Engineer: The target is a PilZ domain-containing protein from Lysobacter, possibly just one domain of it: MTTEGNETGGRRAPRQAVDVLVPVVNAMTQRAMGLTRDISRGGMKMQVVEPLVDQALYQVRMELPMGEGRLPVEAGAQVVRQQREPDGAVLVGLRFVHLETAHRERLGDWLLASGVDAGTS

The starting design is an 89-residue minibinder: LEEEKERIRKKGERIAEANGEPFKWNLELIVDIMVDQGDPDGSYEASIEDLEKFKKNQIKFLKQEGVNPKLVKELEELMDEFIEILREQ

Here is the predicted structure of the unmutated complex.
């Protein structure tokens, strides 16, 4: 049984984010940053291997799964939240502040394929 | 204000170029975001206090990443210059 209350005959606000676990790399240093928890048009949440600098601008690189392939996406992302969870995990919210056109389009395509309305963000 | 924003961006470009990759784009983006955050046509207009915090955090990040200290100091001074320009508006 689903508890999300998915409507069958009415309109609902489009989903804003896709829950997904994708490895993220710091494109400036080539080091692993962590795994996503969700991705949206405007940003992402991820669990990081070590704390990030608050408000810092990271260049992130990830390969988004789509069908049998991967879509490479790079973005400039700013840390906007960072919180240690009770289990010791560090969760970071990032907003995308820079995507080149090709990468913005790939992200949009991926969101559409994943069931998120690409025009809602 | 637009002439001063352009001057600040050009100085930022020179700092970024002097550093080179892999941090050239980061340095350019820091300056672009700072300059754009005071734009009323943007999605959010930052206060002077917000820009001071933004500056502090970017300088901390660049120091932790080992960026050339001379260039980090030049960037910090450029950001202070822009913030002072805004105070005088």
């Amino acid at each position: 049984m689903t508890t999300e209350g998915n409507e069958t005959g009415g309109r609902r606000a489009p989903r804003q984010a896709v829950d997904v676990l994708v490895p993220v790399v710091n494109a400036m240093t080539q080091r692993a940053m962590g795994l996503t928890r969700d991705i949206s048009r405007g940003g992402m949440k991820m669990q990081v291997v070590e704390p990030l600098v608050d408000q810092a601008l990271y260049q992130v690189r990830m390969e988004l799964p789509m069908g049998e392939g991967r879509l490479p996406v790079e973005a400039g992302a700013q840390v906007v939240r960072q919180q240690r969870e009770p289990d010791g995990a560090v969760l970071v919210g990032l907003r995308f502040v820079h995507l080149e056109t090709a990468h913005r389009e790939r992200l949009g395509d991926w969101l559409l394929a994943s069931g998120v309305d690409a025009g809602t963000s | 204000l637009e002439e001063e924003k352009e001057r600040i961006r050009k100085k930022g470009e020179r700092i970024a170029e002097a550093n080179g990759e892999p941090f050239k784009w980061n340095l350019e983006l820091i300056v672009d975001i700072m300059v754009d955050q005071g734009d009323p046509d943007g999605s959010y207009e930052a206060s002077i206090e917000d820009l001071e915090k933004f500056k502090k955090n970017q300088i901390k990040f660049l120091k932790q990443e080992g960026v050339n200290p001379k260039l980090v100091k030049e960037l910090e001074e450029l950001m202070d210059e822009f913030i002072e320009i805004l105070r005088e508006q």

Where do they meet?

Analyst: The binder's second and third helices lie against target strand residues, including Gln55 through Gln59, Val97 and His98, and loop residues such as Met28, Val53 and Asp54. Every structure and outcome here comes from computation, with nothing measured at the bench.

Engineer: Each step mutates the incumbent, the best design so far. Tighter or looser binding with methionine in place of Phe61, in the binder's third helix?

Analyst: Tighter, by prediction, so it becomes the incumbent. Methionine keeps the ring's contacts with target Val53, Ala56 and Tyr58 but gives up Met28. Its flexible chain may let the helix settle better: binder Phe54 now reaches target Leu57, and binder Glu65 hydrogen-bonds to target Asn26.

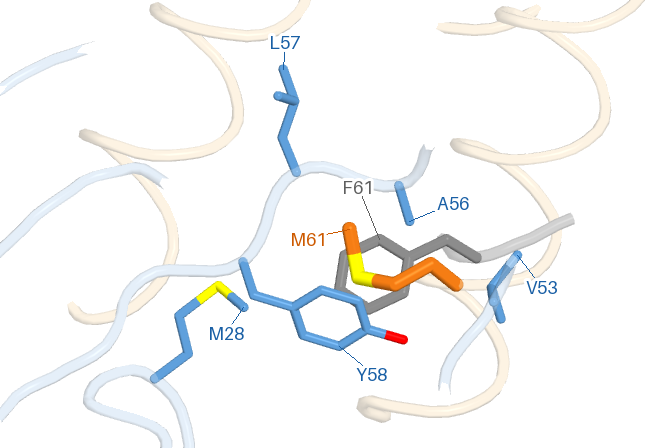
Methionine in place of Phe61 near target Val53, Ala56 and Tyr58, with the old side chain gray, the new one orange and target residues blue. Only one of the repeated predictions is pictured each time, with dashes for its possible hydrogen bonds; a bond that most other predictions lack is treated as absent in the text.

Engineer: Rank alanine in place of the binder's loop residue Pro22 against the incumbent.

Analyst: The incumbent is predicted stronger. Proline rests against target Met28, whereas alanine only grazes it and Ala27. Proline's rigidity may also help position the second helix.

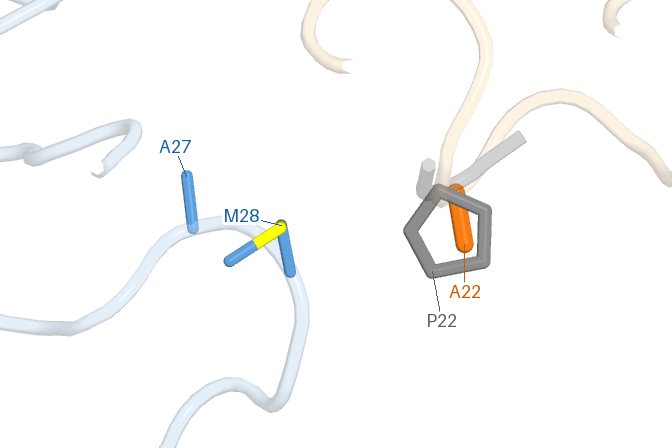
Alanine in place of Pro22, beside target Ala27 and Met28.

Engineer: Does tyrosine in place of Gln58, in the third helix, bind more or less avidly?

Analyst: Less avidly, the model suggests. Glutamine hydrogen-bonds to the backbone of target Gln55 and Leu57. Tyrosine leans on Leu57 but makes neither bond, probably leaving those polar groups poorly satisfied.

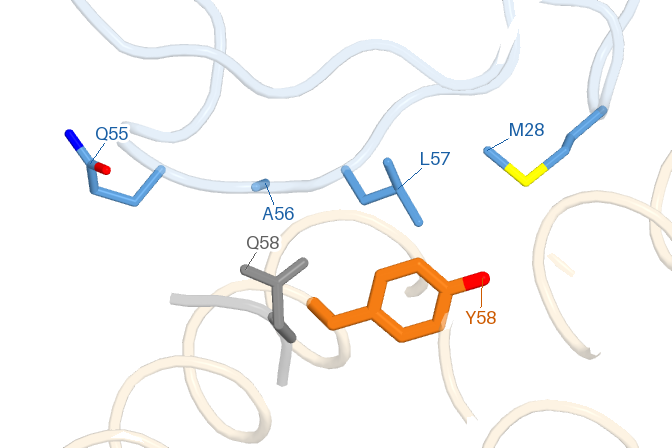
Tyrosine in place of Gln58, near target Gln55, Ala56 and Leu57.

Engineer: Would arginine in place of Lys60, with lysine in place of Glu65, raise or lower binding?

Analyst: Lower it sharply, by prediction, and the model finds no reliable placement. In the incumbent, Lys60 touches target Val53, while Glu65 engages target Asn26 and Met28. The charge reversal is a plausible cause, but the mutations can't be separated.

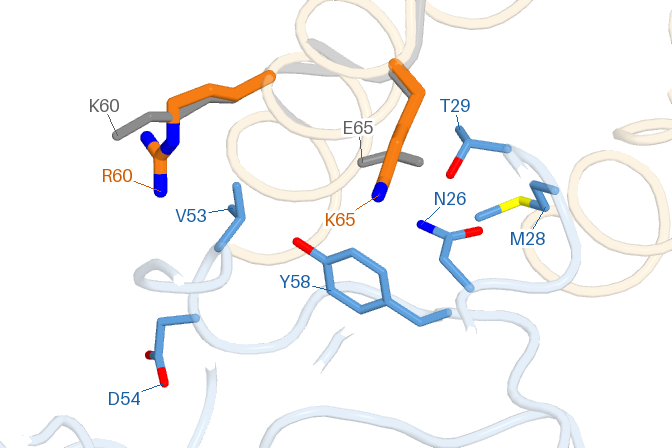
Arginine in place of Lys60 and lysine in place of Glu65, overlaid on the earlier pose near target Asn26, Met28 and Val53.

Engineer: Would alanine in place of Leu29, with tyrosine in place of Lys53, improve the binder?

Analyst: Probably not; predicted binding is about unchanged, so the incumbent stays. In the second helix, alanine keeps target His98 but loses Leu57. In the third, tyrosine hydrogen-bonds to target Asp54 and touches Gln55, where lysine had no lasting contact. Gain and loss may cancel.

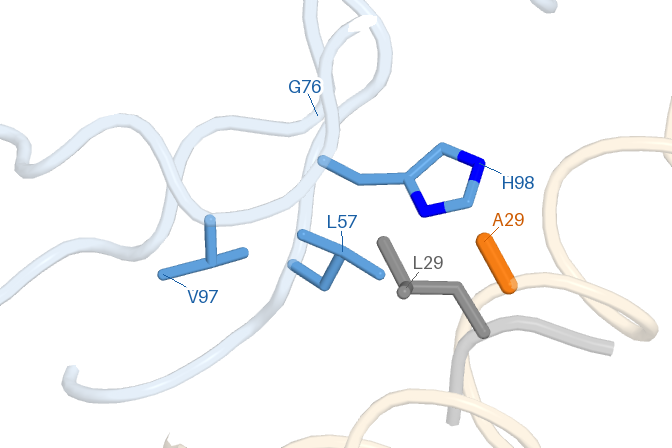
Alanine in place of Leu29, near target Leu57 and His98.

Engineer: Tighter or looser with glutamate in place of Pro22 and phenylalanine in place of Gln58?

Analyst: Much looser, as modelled. Glutamate loses proline's hold on target Met28. Phenylalanine touches Met28 instead, but its ring cannot make glutamine's bonds to the target backbone. Both mutations may contribute.

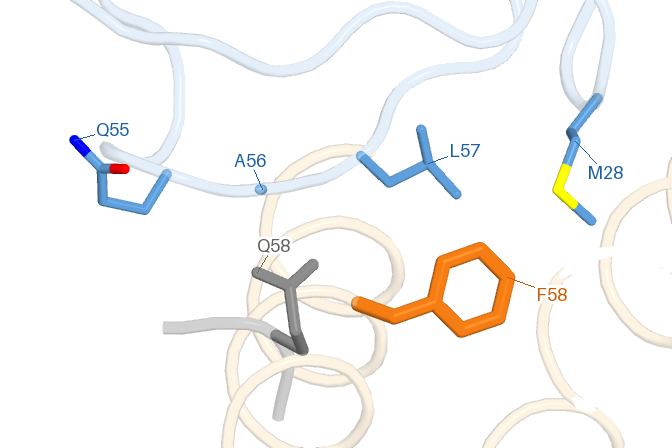
Phenylalanine in place of Gln58, near target Met28, Gln55 and Leu57.

Engineer: How does tyrosine in place of Phe23, in the second helix, rank against the incumbent?

Analyst: The incumbent comes out stronger in the prediction. Both rings meet target Met28, though binder Glu65 loses its contact there. The added hydroxyl may suit that greasy neighbor poorly, but the contacts don't settle it.

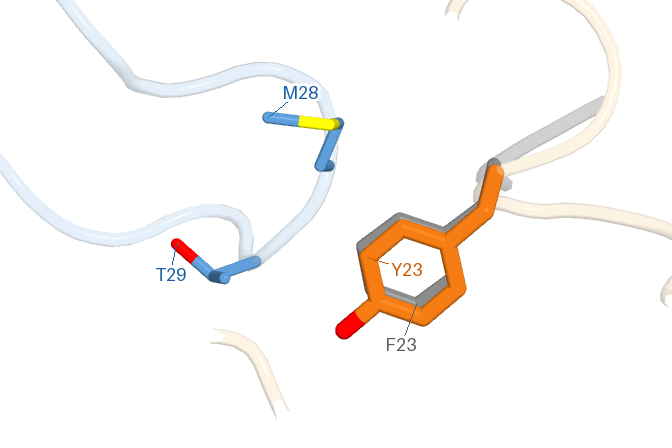
Tyrosine in place of Phe23, beside target Met28 and Thr29.

Engineer: More or less avid with methionine in place of Leu29?

Analyst: Far less avid, by prediction. Methionine keeps target Leu57 and His98 and adds Gln59 and Gly76. However, binder Asn26 and Gln58 each lose a hydrogen bond to the target backbone, and binder Ile30 leaves Leu57. The longer chain may push its neighbors out of position.

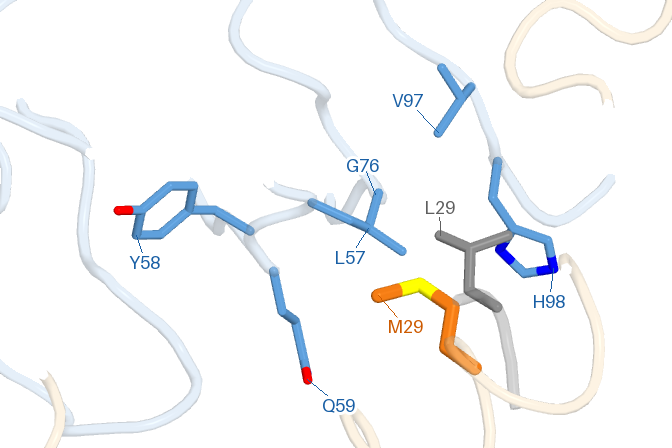
Methionine in place of Leu29, among target Leu57, Gln59, Gly76 and His98.

Engineer: Do glutamine in place of Asp41 and glycine in place of Asn57 raise or lower binding?

Analyst: Neither, the model suggests, so the incumbent stands. Binder loop position 41 has no consistent target contact either way. Glycine gives up asparagine's bond to the backbone of target Asp54, and binder Gln58 and Glu65 each lose a bond too. The contacts don't explain why this is tolerated.

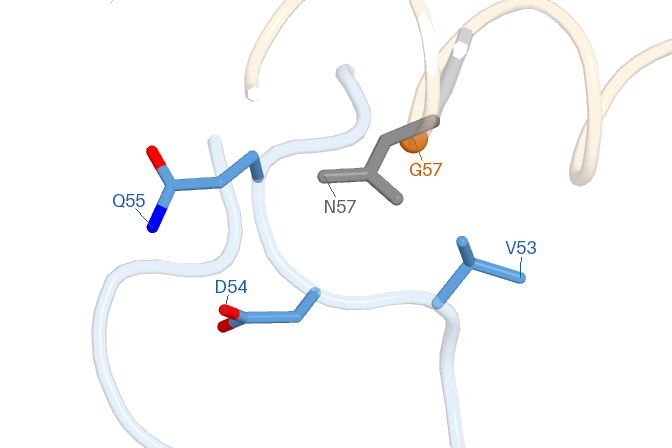
Glycine in place of Asn57, near target Val53 and Asp54.

Engineer: Would tryptophan in place of Gln58 make a better binder?

Analyst: Probably not; it is predicted far worse. The bulky ring only brushes target Leu57, and both of glutamine's backbone bonds disappear. A new bond from binder Asn26 to target Gln59 apparently cannot compensate.

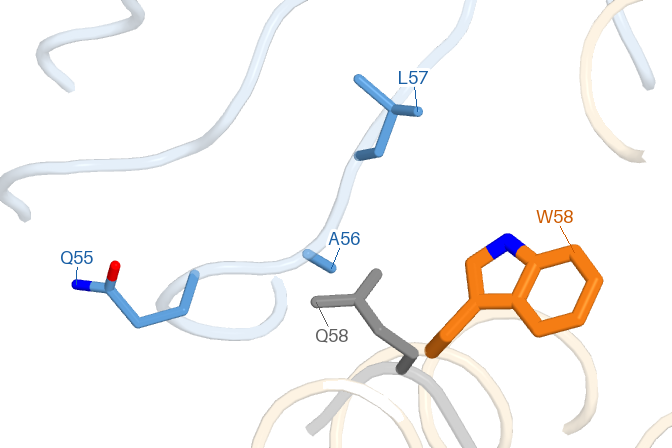
Tryptophan in place of Gln58, near target Gln55, Ala56 and Leu57.

Engineer: Tighter or looser with aspartate in place of the binder's Asn26 and leucine in place of Glu65?

Analyst: Far looser in the prediction, with no trustworthy bound arrangement. Binder Asn26 had bonded to the backbone of target Leu57, and Glu65 to the target's own Asn26. Aspartate lacks asparagine's hydrogen-bond donor and leucine's side chain is nonpolar, so either could be responsible.

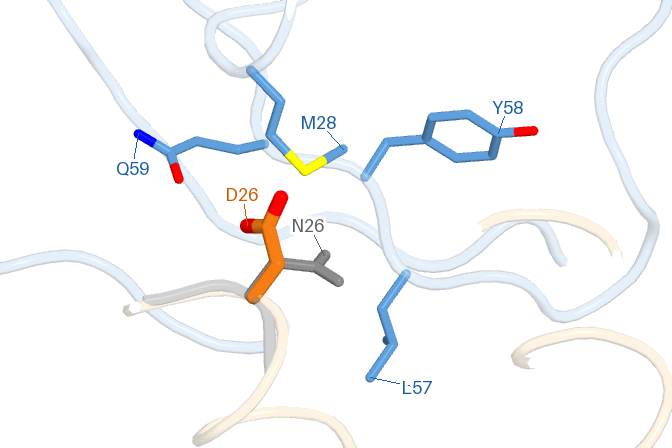
Aspartate in place of binder Asn26, overlaid on the earlier pose near target Met28 and Leu57.

Engineer: Which ranks higher, methionine in place of Gln58 or the incumbent?

Analyst: The incumbent, by a wide computed margin. Methionine is close to glutamine in size and touches target Ala56 and Leu57, yet makes neither backbone bond. That suggests this position needs the amide itself, beyond a fitting shape.

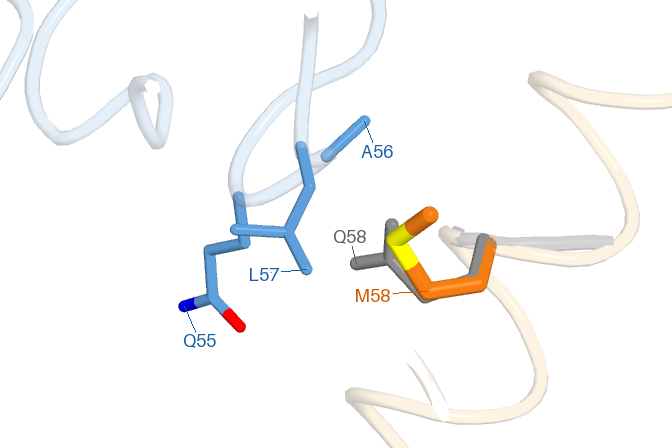
Methionine in place of Gln58, near target Gln55, Ala56 and Leu57.

Engineer: More or less avid with lysine in place of Asn57 and leucine in place of Met61?

Analyst: Much less avid, as modelled. Lysine keeps target Val53 but loses the bond to Asp54, while leucine retains methionine's partners. Binder Pro22, Asn26 and Ile30 also lose contacts, hinting at a wider shift that either mutation might cause.

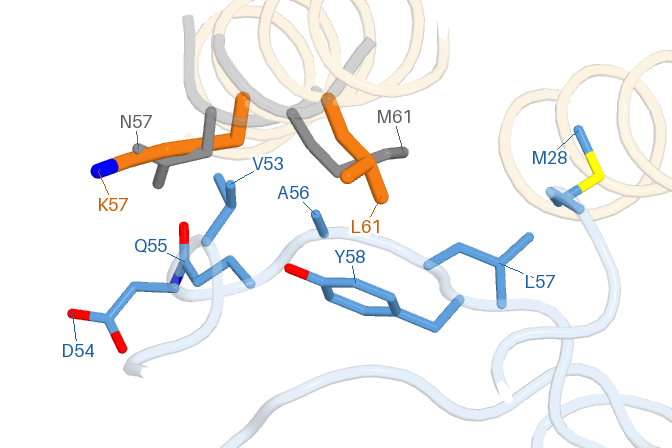
Lysine in place of Asn57 and leucine in place of Met61, near target Val53, Asp54 and Tyr58.

Engineer: Would tyrosine in place of Pro22 raise or lower binding?

Analyst: Lower it, by prediction. Tyrosine still meets target Met28, but binder Ile30 loses Leu57 and Glu65 loses Met28. With smaller and larger replacements both falling behind, proline's backbone constraint may be what matters.

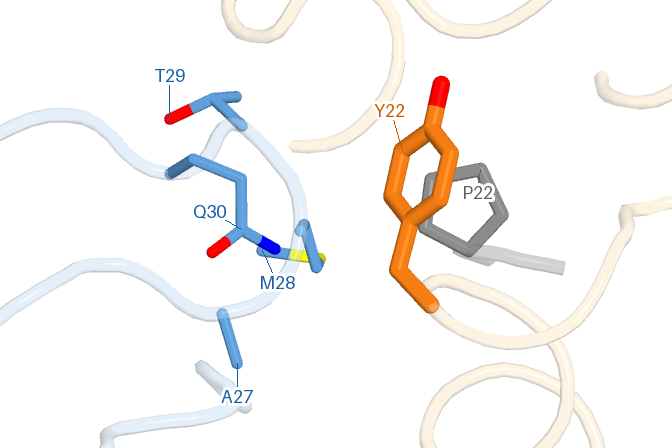
Tyrosine in place of Pro22, beside target Ala27 and Met28.

Engineer: Would methionine in place of Ile33, in the second helix, improve things?

Analyst: Probably, yes; predicted binding improves, and this becomes the incumbent. Isoleucine was touching only target Leu57, while methionine also reaches Val97, possibly covering that hydrophobic patch better.

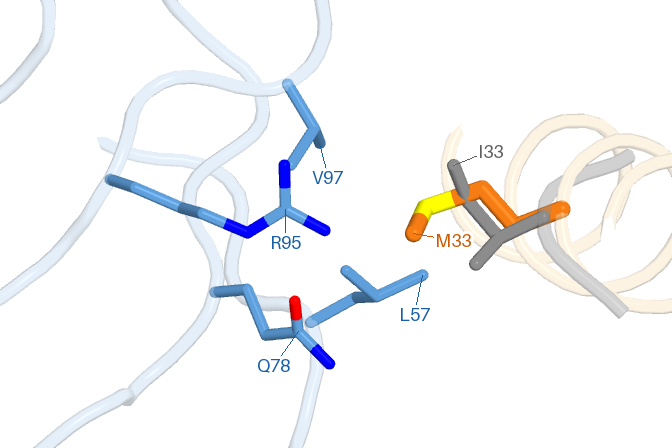
Methionine in place of Ile33, near target Leu57 and Val97.

Engineer: Tighter or looser with valine in place of that Met33?

Analyst: Neither, really, in the prediction, so methionine stays. Valine keeps target Leu57 and loses Val97 at no apparent cost. Reaching Val97 therefore can't fully explain methionine's advantage over isoleucine.

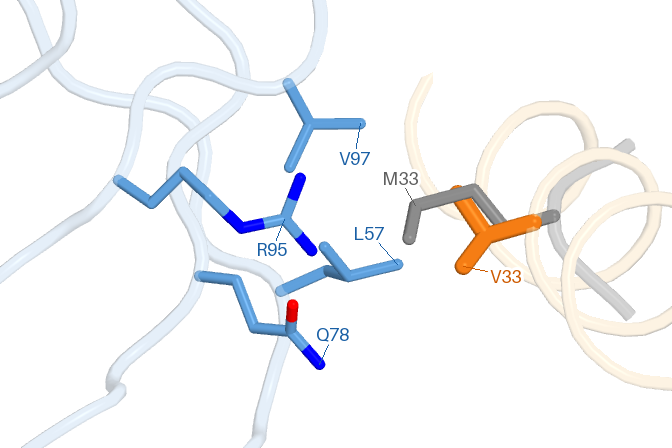
Valine in place of Met33, near target Leu57 and Val97.

Engineer: Rank methionine in place of Lys60, with glycine in place of Gln64, against the incumbent.

Analyst: The incumbent is predicted stronger. Methionine touches target Val53 as lysine did, while glycine loses glutamine's faint contact there. Binder Gln58 also loses its bond to target Gln55. Glycine may loosen the third helix, though neither mutation is isolated.

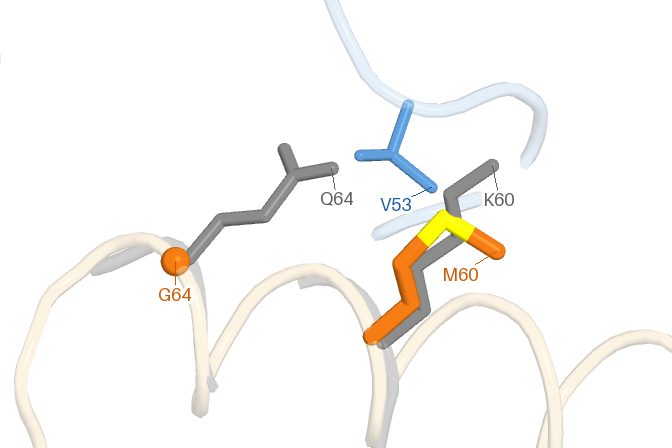
Methionine in place of Lys60 and glycine in place of Gln64, beside target Val53.

Engineer: More or less avid with lysine in place of Trp25 and glutamate in place of Gln64?

Analyst: More avid, by prediction, so both carry forward. In the second helix, lysine keeps target Gln59 but drops tryptophan's contacts with Ala75 and Gly76. Glutamate skims target Val53 just as glutamine did. Lysine might suit the nearby target Glu74 and Glu100, but no salt bridge appears, and neither mutation can take sole credit.

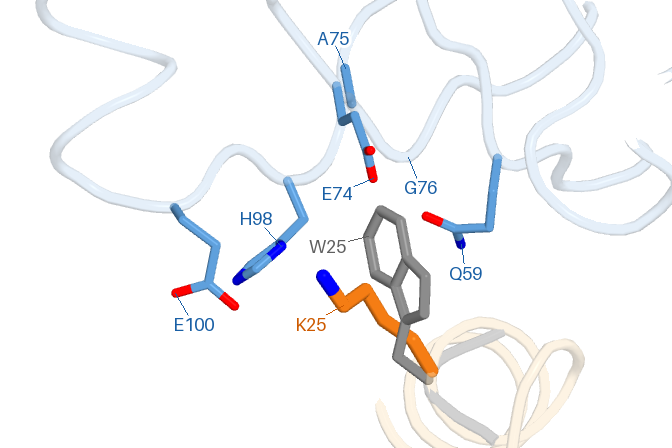
Lysine in place of Trp25, near target Gln59, Glu74, Gly76 and Glu100.

Engineer: Which design is best overall?

Analyst: That last one, which differs from the start by Lys25, Met33, Met61 and Glu64. It is predicted to bind far better than the start, with a confidently modelled interface: LEEEKERIRKKGERIAEANGEPFKKNLELIVDMMVDQGDPDGSYEASIEDLEKFKKNQIKMLKEEGVNPKLVKELEELMDEFIEILREQ

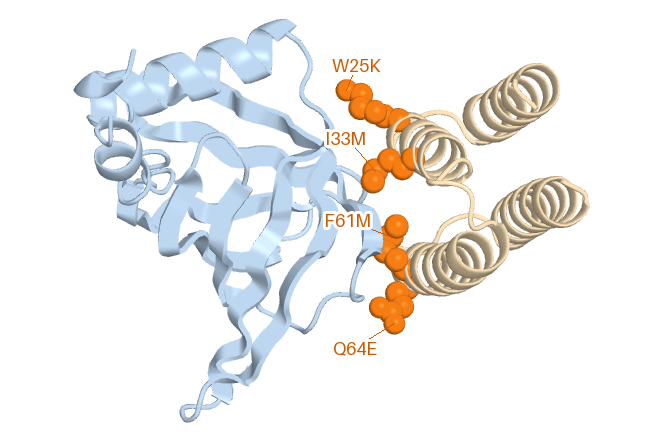
The final complex, with the target pale blue, the binder pale orange and side chains that differ from the start as orange spheres.

Engineer: So what does this target want from a binder?

Analyst: The predictions favor polar partners for its exposed backbone, surrounded by well-fitting hydrophobic side chains. Binder Gln58 is the clearest case, bonding to target Gln55 and Leu57. Binder Asn26 and Glu65 also supply hydrogen bonds and look worth keeping, though they were changed only in paired mutations.

Around them, the predictions favor binder Pro22 and Phe23 against target Met28, and methionine at 61 over target Val53, Ala56 and Tyr58. Target Leu57 is covered by binder Leu29, Ile30, Phe54 and either methionine or valine at 33. Binder Lys25 and Glu64 are favored as a pair.

They argue against aromatic or greasy replacements for the binder's Gln58, replacing its Pro22, adding a hydroxyl at 23, or putting methionine at 29. Extra contacts seem a poor trade when they displace the hydrogen bonds to the target's backbone.